Interviewer: This site on Vasohibin 1 mixes greasy side chains, charged groups and exposed loop backbone, so a binder must bury the first without stranding the others. Our starting point is a two-helix minibinder.

The target sequence: MWRHVARIHPDGERVAERIRGAADLPKIPIPSVPAFQPSTPIPERLEAVQRYIRELQYNHTGTQFFEIKKSRPLTGLMDLAKEMTKEALPIKCLEAVILGIYLTNNMTTLDRFPISFKTHFSGNYFRHIVLGVNFGGRYGALGISRREELMYKAPVFRTLSELIFDFEEAYRRCWHTLKKVKLGHCVSHDPHSVEQIEWKHSILDLDKLSREDFRKELERHARDMRLKIGKGTGPPSPTKDRKKDVSSPQRGQASPHRRNSRGDRRPSGEKKPADSKAMPDLNGYQIRV

The starting binder: MSEEEEELDELIKAANALLKYIRENEDDEDPEVIEELREFHRALYRYILELFDRIEEREDDDD

Backbone model:
């Protein structure tokens, strides 16, 4: 192993010597993707999926291992999720959502919908995303975070509002103020679907909504999901030919060589892009999950 | 820069070089060799994440 690292790194021998001196690490097996018998209850399956996601670990290094374009057809995102299971790298919250969808596609009685949060703490804004789930009329979540209370929720909440208020309270305990919630529509269970995920079916700005209106909008979103209202507004409706791009742009091939590319492609007239290291806690120690 | 921060930077460079090798050769190399390299890379990254956690704890200036 060390000789191989020494050969491939520009400073190979020095780096290999540093690793030998710092770490005598046993190899860690690639986690097995959970597989289920048909008789396994859905809540048990969700727990196993969440354990698998935790086993990959939260990636708080700022390294980007996967390029996720939220506008890709579901089939392309599912191919990427399959790659995530092969590589078993640490993941961020959006990767966990894509992976959660992939791992629950066979659970046809489970609804899955993305939930995005925008929060404020100590002069900065933060974004997070989880995969909301609904089983038997009860809401829960899958995801990954540094904070335990901002990821997995067993499907025990009777309303979408109760789930969201639980997340808001978890944020309040770590001094974050919830500013915005974006709720997607239910995601297709067909891993080969050409449909896009509807990430923003509802956009709720808590600076503009009273508490009562916020709750009403959440329950309206839940009704829209239950009754499938607004679901046909996304391109590419399977029966509509308005956005059937069958050409295979090179982007559709999701090149493996683009992972971890340096030089983010955005021309940065902005602030430092790497500040997303996300070290937001004044007392990183006291803000536990 | 502390000794742990220097170690972290060097480990990240090594881990990224290893991952690049795995990705470029996964179709051409022996699958058992690739799996062993991934298992080592996972152990290395777990240690990297532990170092991140220790550095953050020291920023609280205890002890």
């Amino acid at each position: 192993m060390w000789r191989h690292v020494a050969r491939i790194h520009p400073d190979g021998e020095r780096v290999a010597e540093r690793i030998r001196g710092a770490a005598d690490l046993p190899k860690i097996p690639i986690p097995s993707v959970p597989a289920f018998q048909p008789s396994t209850p859905i809540p048990e399956r969700l727990e196993a999926v969440q354990r698998y996601i935790r086993e990959l670990q939260y990636n708080h290094t700022g390294t980007q291992f996967f390029e996720i374009k939220k506008s890709r057809p579901l089939t392309g995102l599912m191919d990427l999720a399959k790659e995530m299971t092969k590589e078993a790298l640490p993941i961020k919250c959006l990767e966990a959502v894509i992976l959660g969808i992939y791992l629950t596609n066979n659970m046809t009685t489970l609804d899955r919908f993305p939930i995005s949060f925008k929060t404020h703490f100590s002069g900065n804004y933060f974004r997070h995303i989880v995969l909301g789930v609904n089983f038997g009329g009860r809401y829960g979540a899958l995801g990954i975070s540094r904070r335990e209370e901002l990821m997995y929720k067993a499907p025990v909440f009777r309303t979408l509002s109760e789930l969201i208020f639980d997340f808001e309270e978890a944020y309040r305990r770590c001094w974050h103020t919830l500013k915005k919630v974006k709720l997607g529509h239910c995601v297709s269970h067909d891993p080969h679907s050409v449909e896009q995920i509807e990430w923003k079916h509802s956009i709720l700005d808590l600076d503009k909504l009273s508490r009562e209106d916020f709750r009403k909008e959440l329950e309206r979103h839940a009704r829209d999901m239950r009754l499938k209202i607004g679901k046909g507004t996304g391109p590419p409706s399977p029966t509509k030919d308005r956005k059937k791009d069958v050409s295979s742009p090179q982007r559709g091939q999701a090149s493996p060589h683009r992972r971890n590319s340096r030089g983010d492609r955005r021309p940065s007239g902005e602030k430092k892009p790497a500040d997303s290291k996300a070290m937001p806690d004044l007392n990183g120690y006291q803000i536990r999950v | 820069m502390s000794e742990e921060e220097e170690e972290l930077d060097e480990l990240i460079k090594a881990a990224n070089a290893l991952l690049k090798y795995i990705r470029e050769n996964e179709d051409d190399e022996d699958p058992e060799v690739i799996e062993e390299l991934r298992e080592f890379h996972r152990a290395l990254y777990r240690y990297i994440l532990e170092l991140f956690d220790r550095i953050e704890e020291r920023e609280d200036d205890d002890d």

Designer: Every structure and outcome here is predicted by computation, not measured.

Interviewer: The first trial changes the binder's glutamate 3 to aspartate, glutamate 36 to isoleucine and glutamate 56 to glutamine. What happens?

Designer: Predicted binding is reduced. Position 3 has no steady contact either way. Ile36 trades a salt bridge with target Lys27 for contact with Met1, while Gln56 touches target Tyr285 and holds Arg146 by a hydrogen bond instead of a salt bridge. Losing charge pairs is the likely cost.

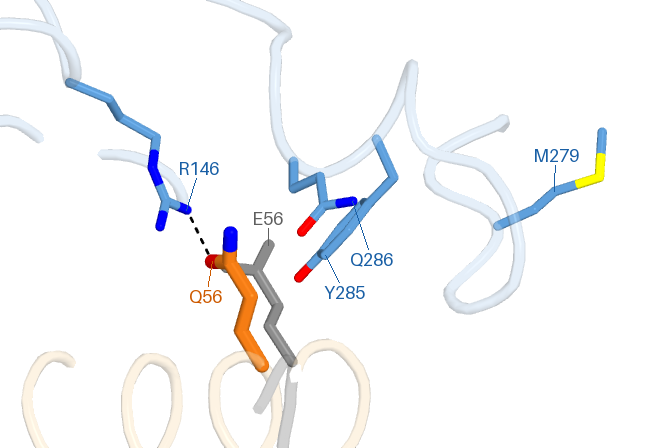
Glutamate 56 to glutamine near target Arg146 and Tyr285, with the old side chain gray, the new one orange and target residues blue. The close-ups each come from a single predicted structure, whose polar contacts are dashed; the text follows the consensus of the predictions, so the two can differ.

Interviewer: What about alanine 43 to leucine, leucine 49 to arginine and phenylalanine 52 to lysine, on the second helix?

Designer: The modelled interaction gets much weaker, and no reliable pose emerges. Originally Ala43 touches target Ile28, Leu49 lies against Gln57, His60 and Pro90, and Phe52 meets His60. Added bulk or buried positive charge could be responsible.

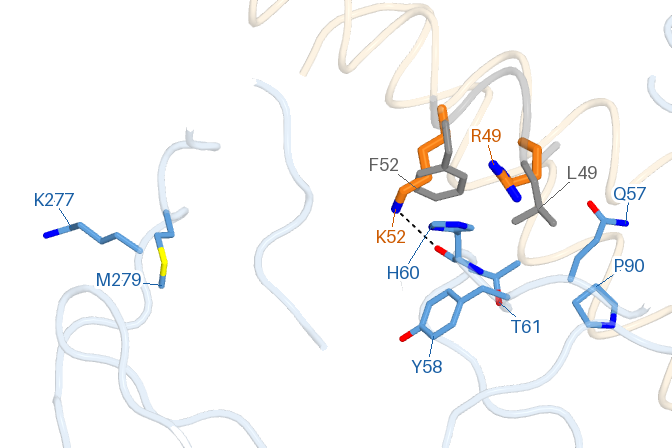
Leucine 49 to arginine and phenylalanine 52 to lysine, with target Gln57, His60 and Pro90.

Interviewer: And glutamate 10 to arginine, on the first helix?

Designer: That is computed to be unfavorable. A salt bridge with target Arg14 becomes a close approach of positive charges, and the binder shifts, suggesting repulsion. We keep the starting design.

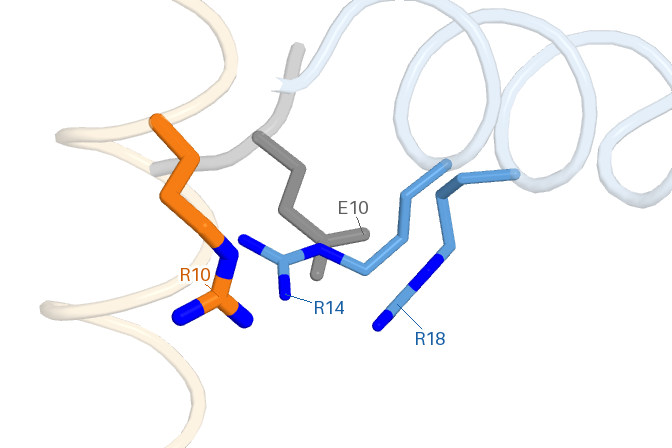
Glutamate 10 to arginine beside target Arg14 and Arg18.

Interviewer: Next comes isoleucine 12 to leucine, tyrosine 45 to phenylalanine and phenylalanine 52 to histidine.

Designer: Predicted affinity increases, making this the current lead. Leu12 reaches target Thr61, where isoleucine had no steady partner. Phe45 gives up the hydrogen bond to target Thr63, keeps Phe65 and Pro90, and adds Asn59 and Thr61. His52 stays against target His60. Closer nonpolar packing may help, but the pose shifts and no change is tested alone.

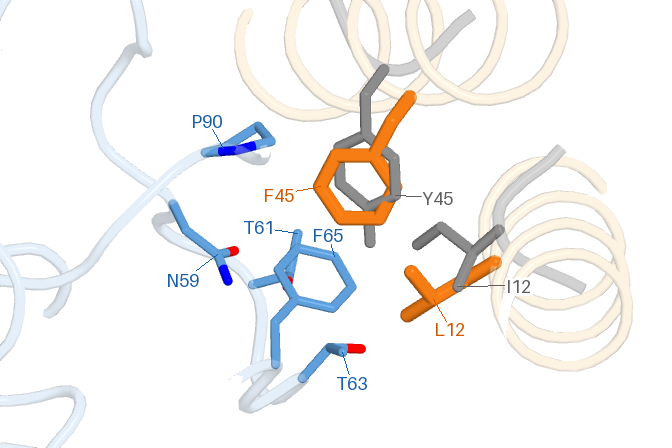
Tyrosine 45 to phenylalanine and isoleucine 12 to leucine, with target Thr61, Thr63, Phe65 and Pro90.

Interviewer: How does alanine 17 to leucine compare with that?

Designer: Predicted binding is essentially unchanged. This first-helix position swaps target Ile8 for His9, and its neighbors gain and lose contacts in what looks like an even trade. Alanine stays.

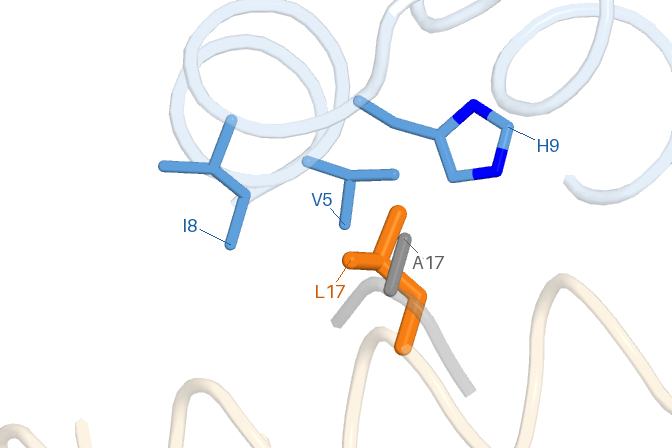
Alanine 17 to leucine near target Val5, Ile8 and His9.

Interviewer: What does alanine 15 to serine do?

Designer: The modelled interaction gets stronger, and serine joins the current lead. Neither side chain steadily touches the target, so direct contacts don't explain it. The binder resettles, bringing its Glu10 against target Ala6 and its Leu11 against Val5 and Ala6, while its Asn16 loses a hydrogen bond to Thr63. The effect may be indirect.

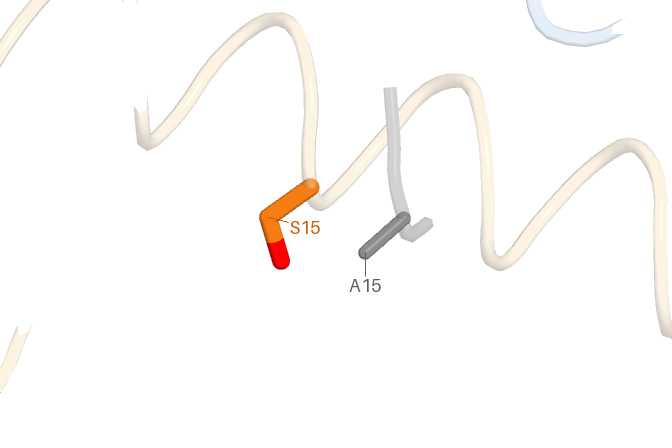
Alanine 15 to serine, with no target residue near enough to draw.

Interviewer: Now take glutamate 39 to aspartate, phenylalanine 40 to tyrosine and phenylalanine 45 to isoleucine.

Designer: Predicted affinity decreases. Asp39 gains a salt bridge with target Lys27 but loses Pro29 and Ile28, including a backbone hydrogen bond to the latter. Tyr40 keeps the target's Trp2, Ile19 and Leu25, while Ile45 loses Thr61. The shorter side chains may fit these loops less well.

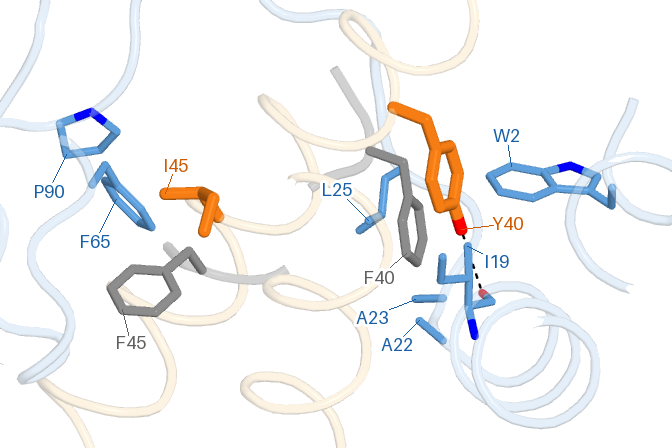
Phenylalanine 40 to tyrosine and phenylalanine 45 to isoleucine, with target Trp2, Ile19, Leu25, Phe65 and Pro90.

Interviewer: And glutamate 26 to leucine, glutamate 36 to glycine and arginine 42 to tyrosine?

Designer: These are computed to be strongly unfavorable, leaving no trustworthy pose. In the current lead, Arg42 hydrogen bonds to the target backbone at Ile28, Pro29, Glu55 and Ala88, a network tyrosine is unlikely to reproduce. Gly36 also removes the partner of target Lys27 and may loosen the helix. Any relief from taking the charge of Glu26 away from target Glu83 seems outweighed.

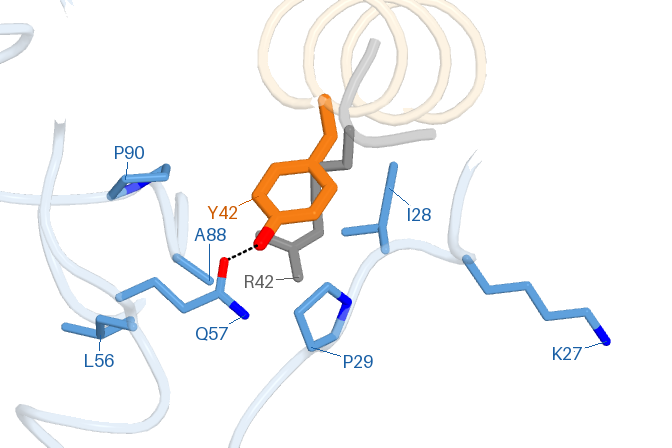
Arginine 42 to tyrosine among target Ile28, Pro29 and Ala88.

Interviewer: What follows from leucine 19 to asparagine, tyrosine 21 to methionine and leucine 37 to tyrosine?

Designer: The modelled interaction gets weaker. Polar Asn19 keeps target Phe65 but loses Leu89. Met21 leaves the target's Gly12, Glu13 and Ala16 for Ile8 and His9, and Tyr37 leaves Ala16 and Ile19 for Met1, His4 and Val5. The shifted binder probably covers the nonpolar surface less well.

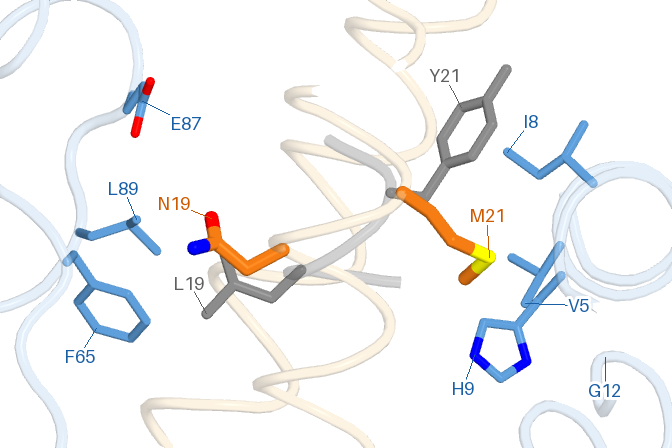
Tyrosine 21 to methionine and leucine 19 to asparagine, with target Ile8, His9, Phe65 and Leu89.

Interviewer: How about alanine 17 to methionine?

Designer: Predicted binding is reduced. Ala17 now rests against target Pro10 and Asp11, whereas methionine meets His9 and Val15, and the binder loses its hold on Val5 and Ala6. Leucine was tolerated before the binder resettled, so any preference for a small residue may depend on this pose.

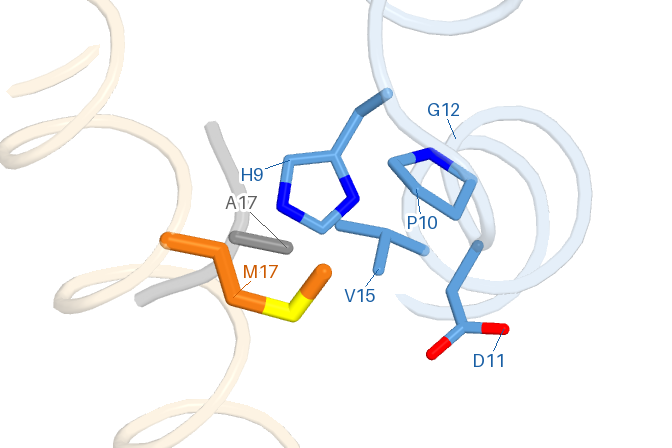
Alanine 17 to methionine near target His9, Pro10, Asp11 and Val15.

Interviewer: Consider asparagine 16 to lysine, leucine 19 to lysine and phenylalanine 40 to tyrosine.

Designer: Predicted affinity decreases sharply. Lys16 leans on target Thr63, which asparagine only grazes, and Lys19 keeps Phe65 and Leu89 while adding salt bridges with Glu83 and Glu87. But the pose moves, and Tyr40 exchanges the target's Trp2, Ile19 and Leu25 for Met1. New charge pairs apparently can't repay the lost packing. Tyr40 kept those partners earlier, so it may not be the cause.

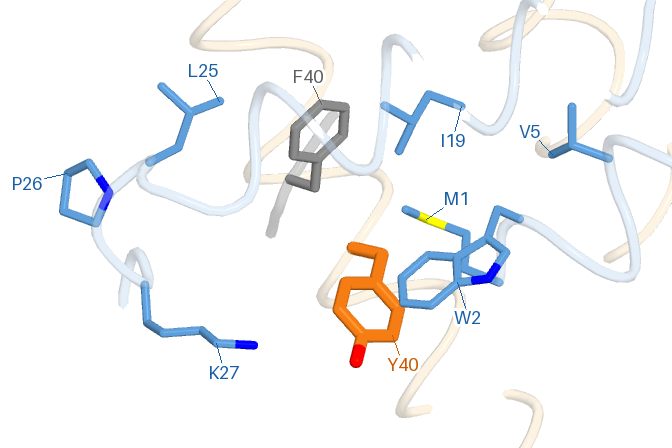
Phenylalanine 40 to tyrosine, with target Met1, Trp2, Ile19 and Leu25.

Interviewer: What of arginine 23 to glycine, arginine 42 to leucine and leucine 44 to methionine?

Designer: Predicted binding is greatly reduced, with no dependable placement. In the current lead, Arg23 pairs with target Glu87 and hydrogen bonds to the backbone of Phe65, Arg42 makes its backbone network, and Leu44 touches target Trp2. Glycine and leucine cannot supply those side-chain bonds, which is the likeliest explanation.

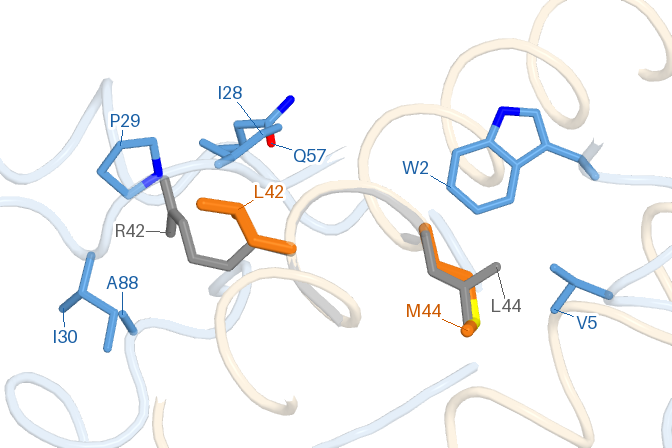
Arginine 42 to leucine and leucine 44 to methionine, overlaid on the earlier pose, with target Trp2, Ile28, Pro29 and Ala88.

Interviewer: And valine 33 to isoleucine, early in the second helix?

Designer: It is computed to be unfavorable. Valine just brushes target Arg20 and isoleucine has no steady partner, which explains little. The cost may lie elsewhere, as the binder's Leu11 loses target Val5 and its Ala17 loses Pro10 and Asp11.

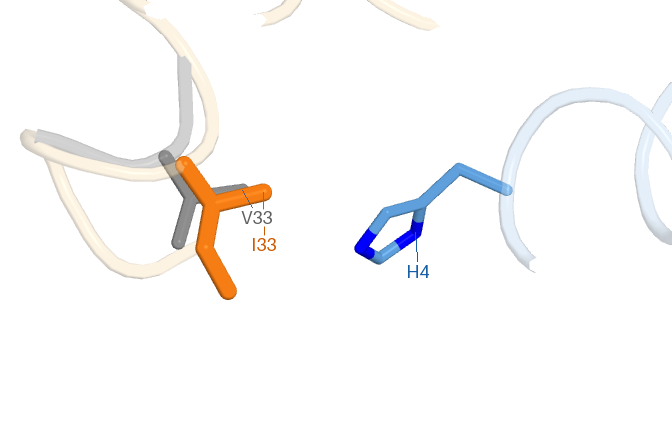
Valine 33 to isoleucine near target His4, with the old binder overlaid on the new pose.

Interviewer: What happens with aspartate 9 to glutamate?

Designer: Predicted affinity stays about level. The charge is conserved and neither side chain steadily engages the target, though the binder's Ala43 loses touch with target Trp2. Aspartate stays.

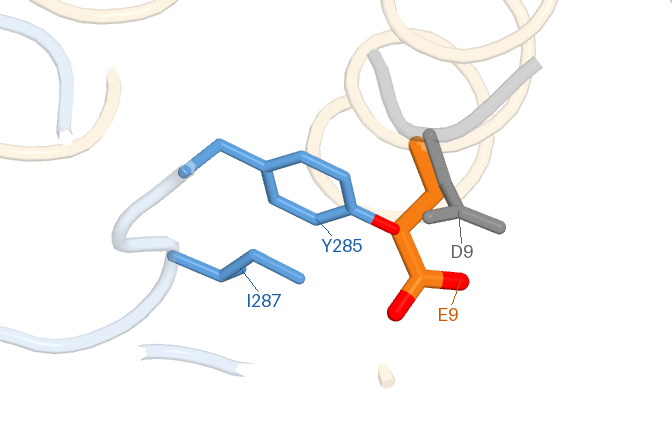
Aspartate 9 to glutamate, with target Tyr285 and Ile287.

Interviewer: Which design comes out best overall?

Designer: The one carrying isoleucine 12 to leucine, alanine 15 to serine, tyrosine 45 to phenylalanine and phenylalanine 52 to histidine. Its predicted binding is greatly improved over the start, and its interface is modelled with confidence.

Its sequence: MSEEEEELDELLKASNALLKYIRENEDDEDPEVIEELREFHRALFRYILELHDRIEEREDDDD

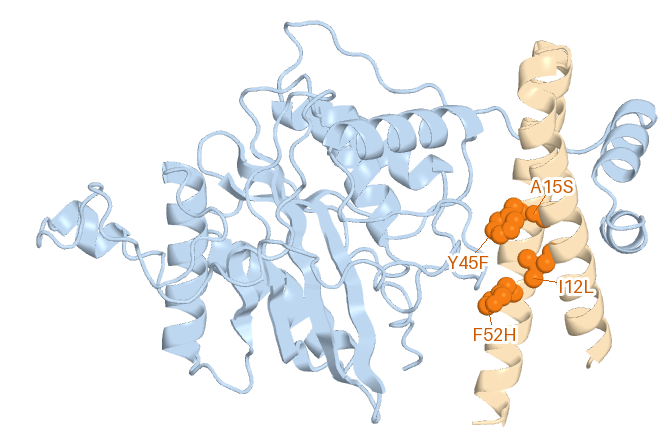
The final complex, with the target pale blue, the binder pale orange and the changed side chains as orange spheres.

Interviewer: So what does this target want from a binder?

Designer: The predictions favor nonpolar packing secured by well-placed polar groups, though grouped changes leave individual roles uncertain. Binder Phe40 covers target Trp2, Ile19 and Leu25, Leu37 meets Ala16 and Ile19, and Leu19 and Phe45 flank Phe65. Arginines at binder positions 23 and 42 bond to exposed target backbone. Binder Glu36 pairs with target Lys27, and Asp53 and Glu56 with Arg146. Binder His52 hydrogen bonds to target His60, while Ser15 seems to help indirectly and alanine suits position 17 in this pose.

The predictions argue against removing those arginines or charge pairs, putting polar or charged residues at binder positions 19 and 49, and pointing positive charge at target Arg14. They also suggest that a new salt bridge is a poor trade for lost packing.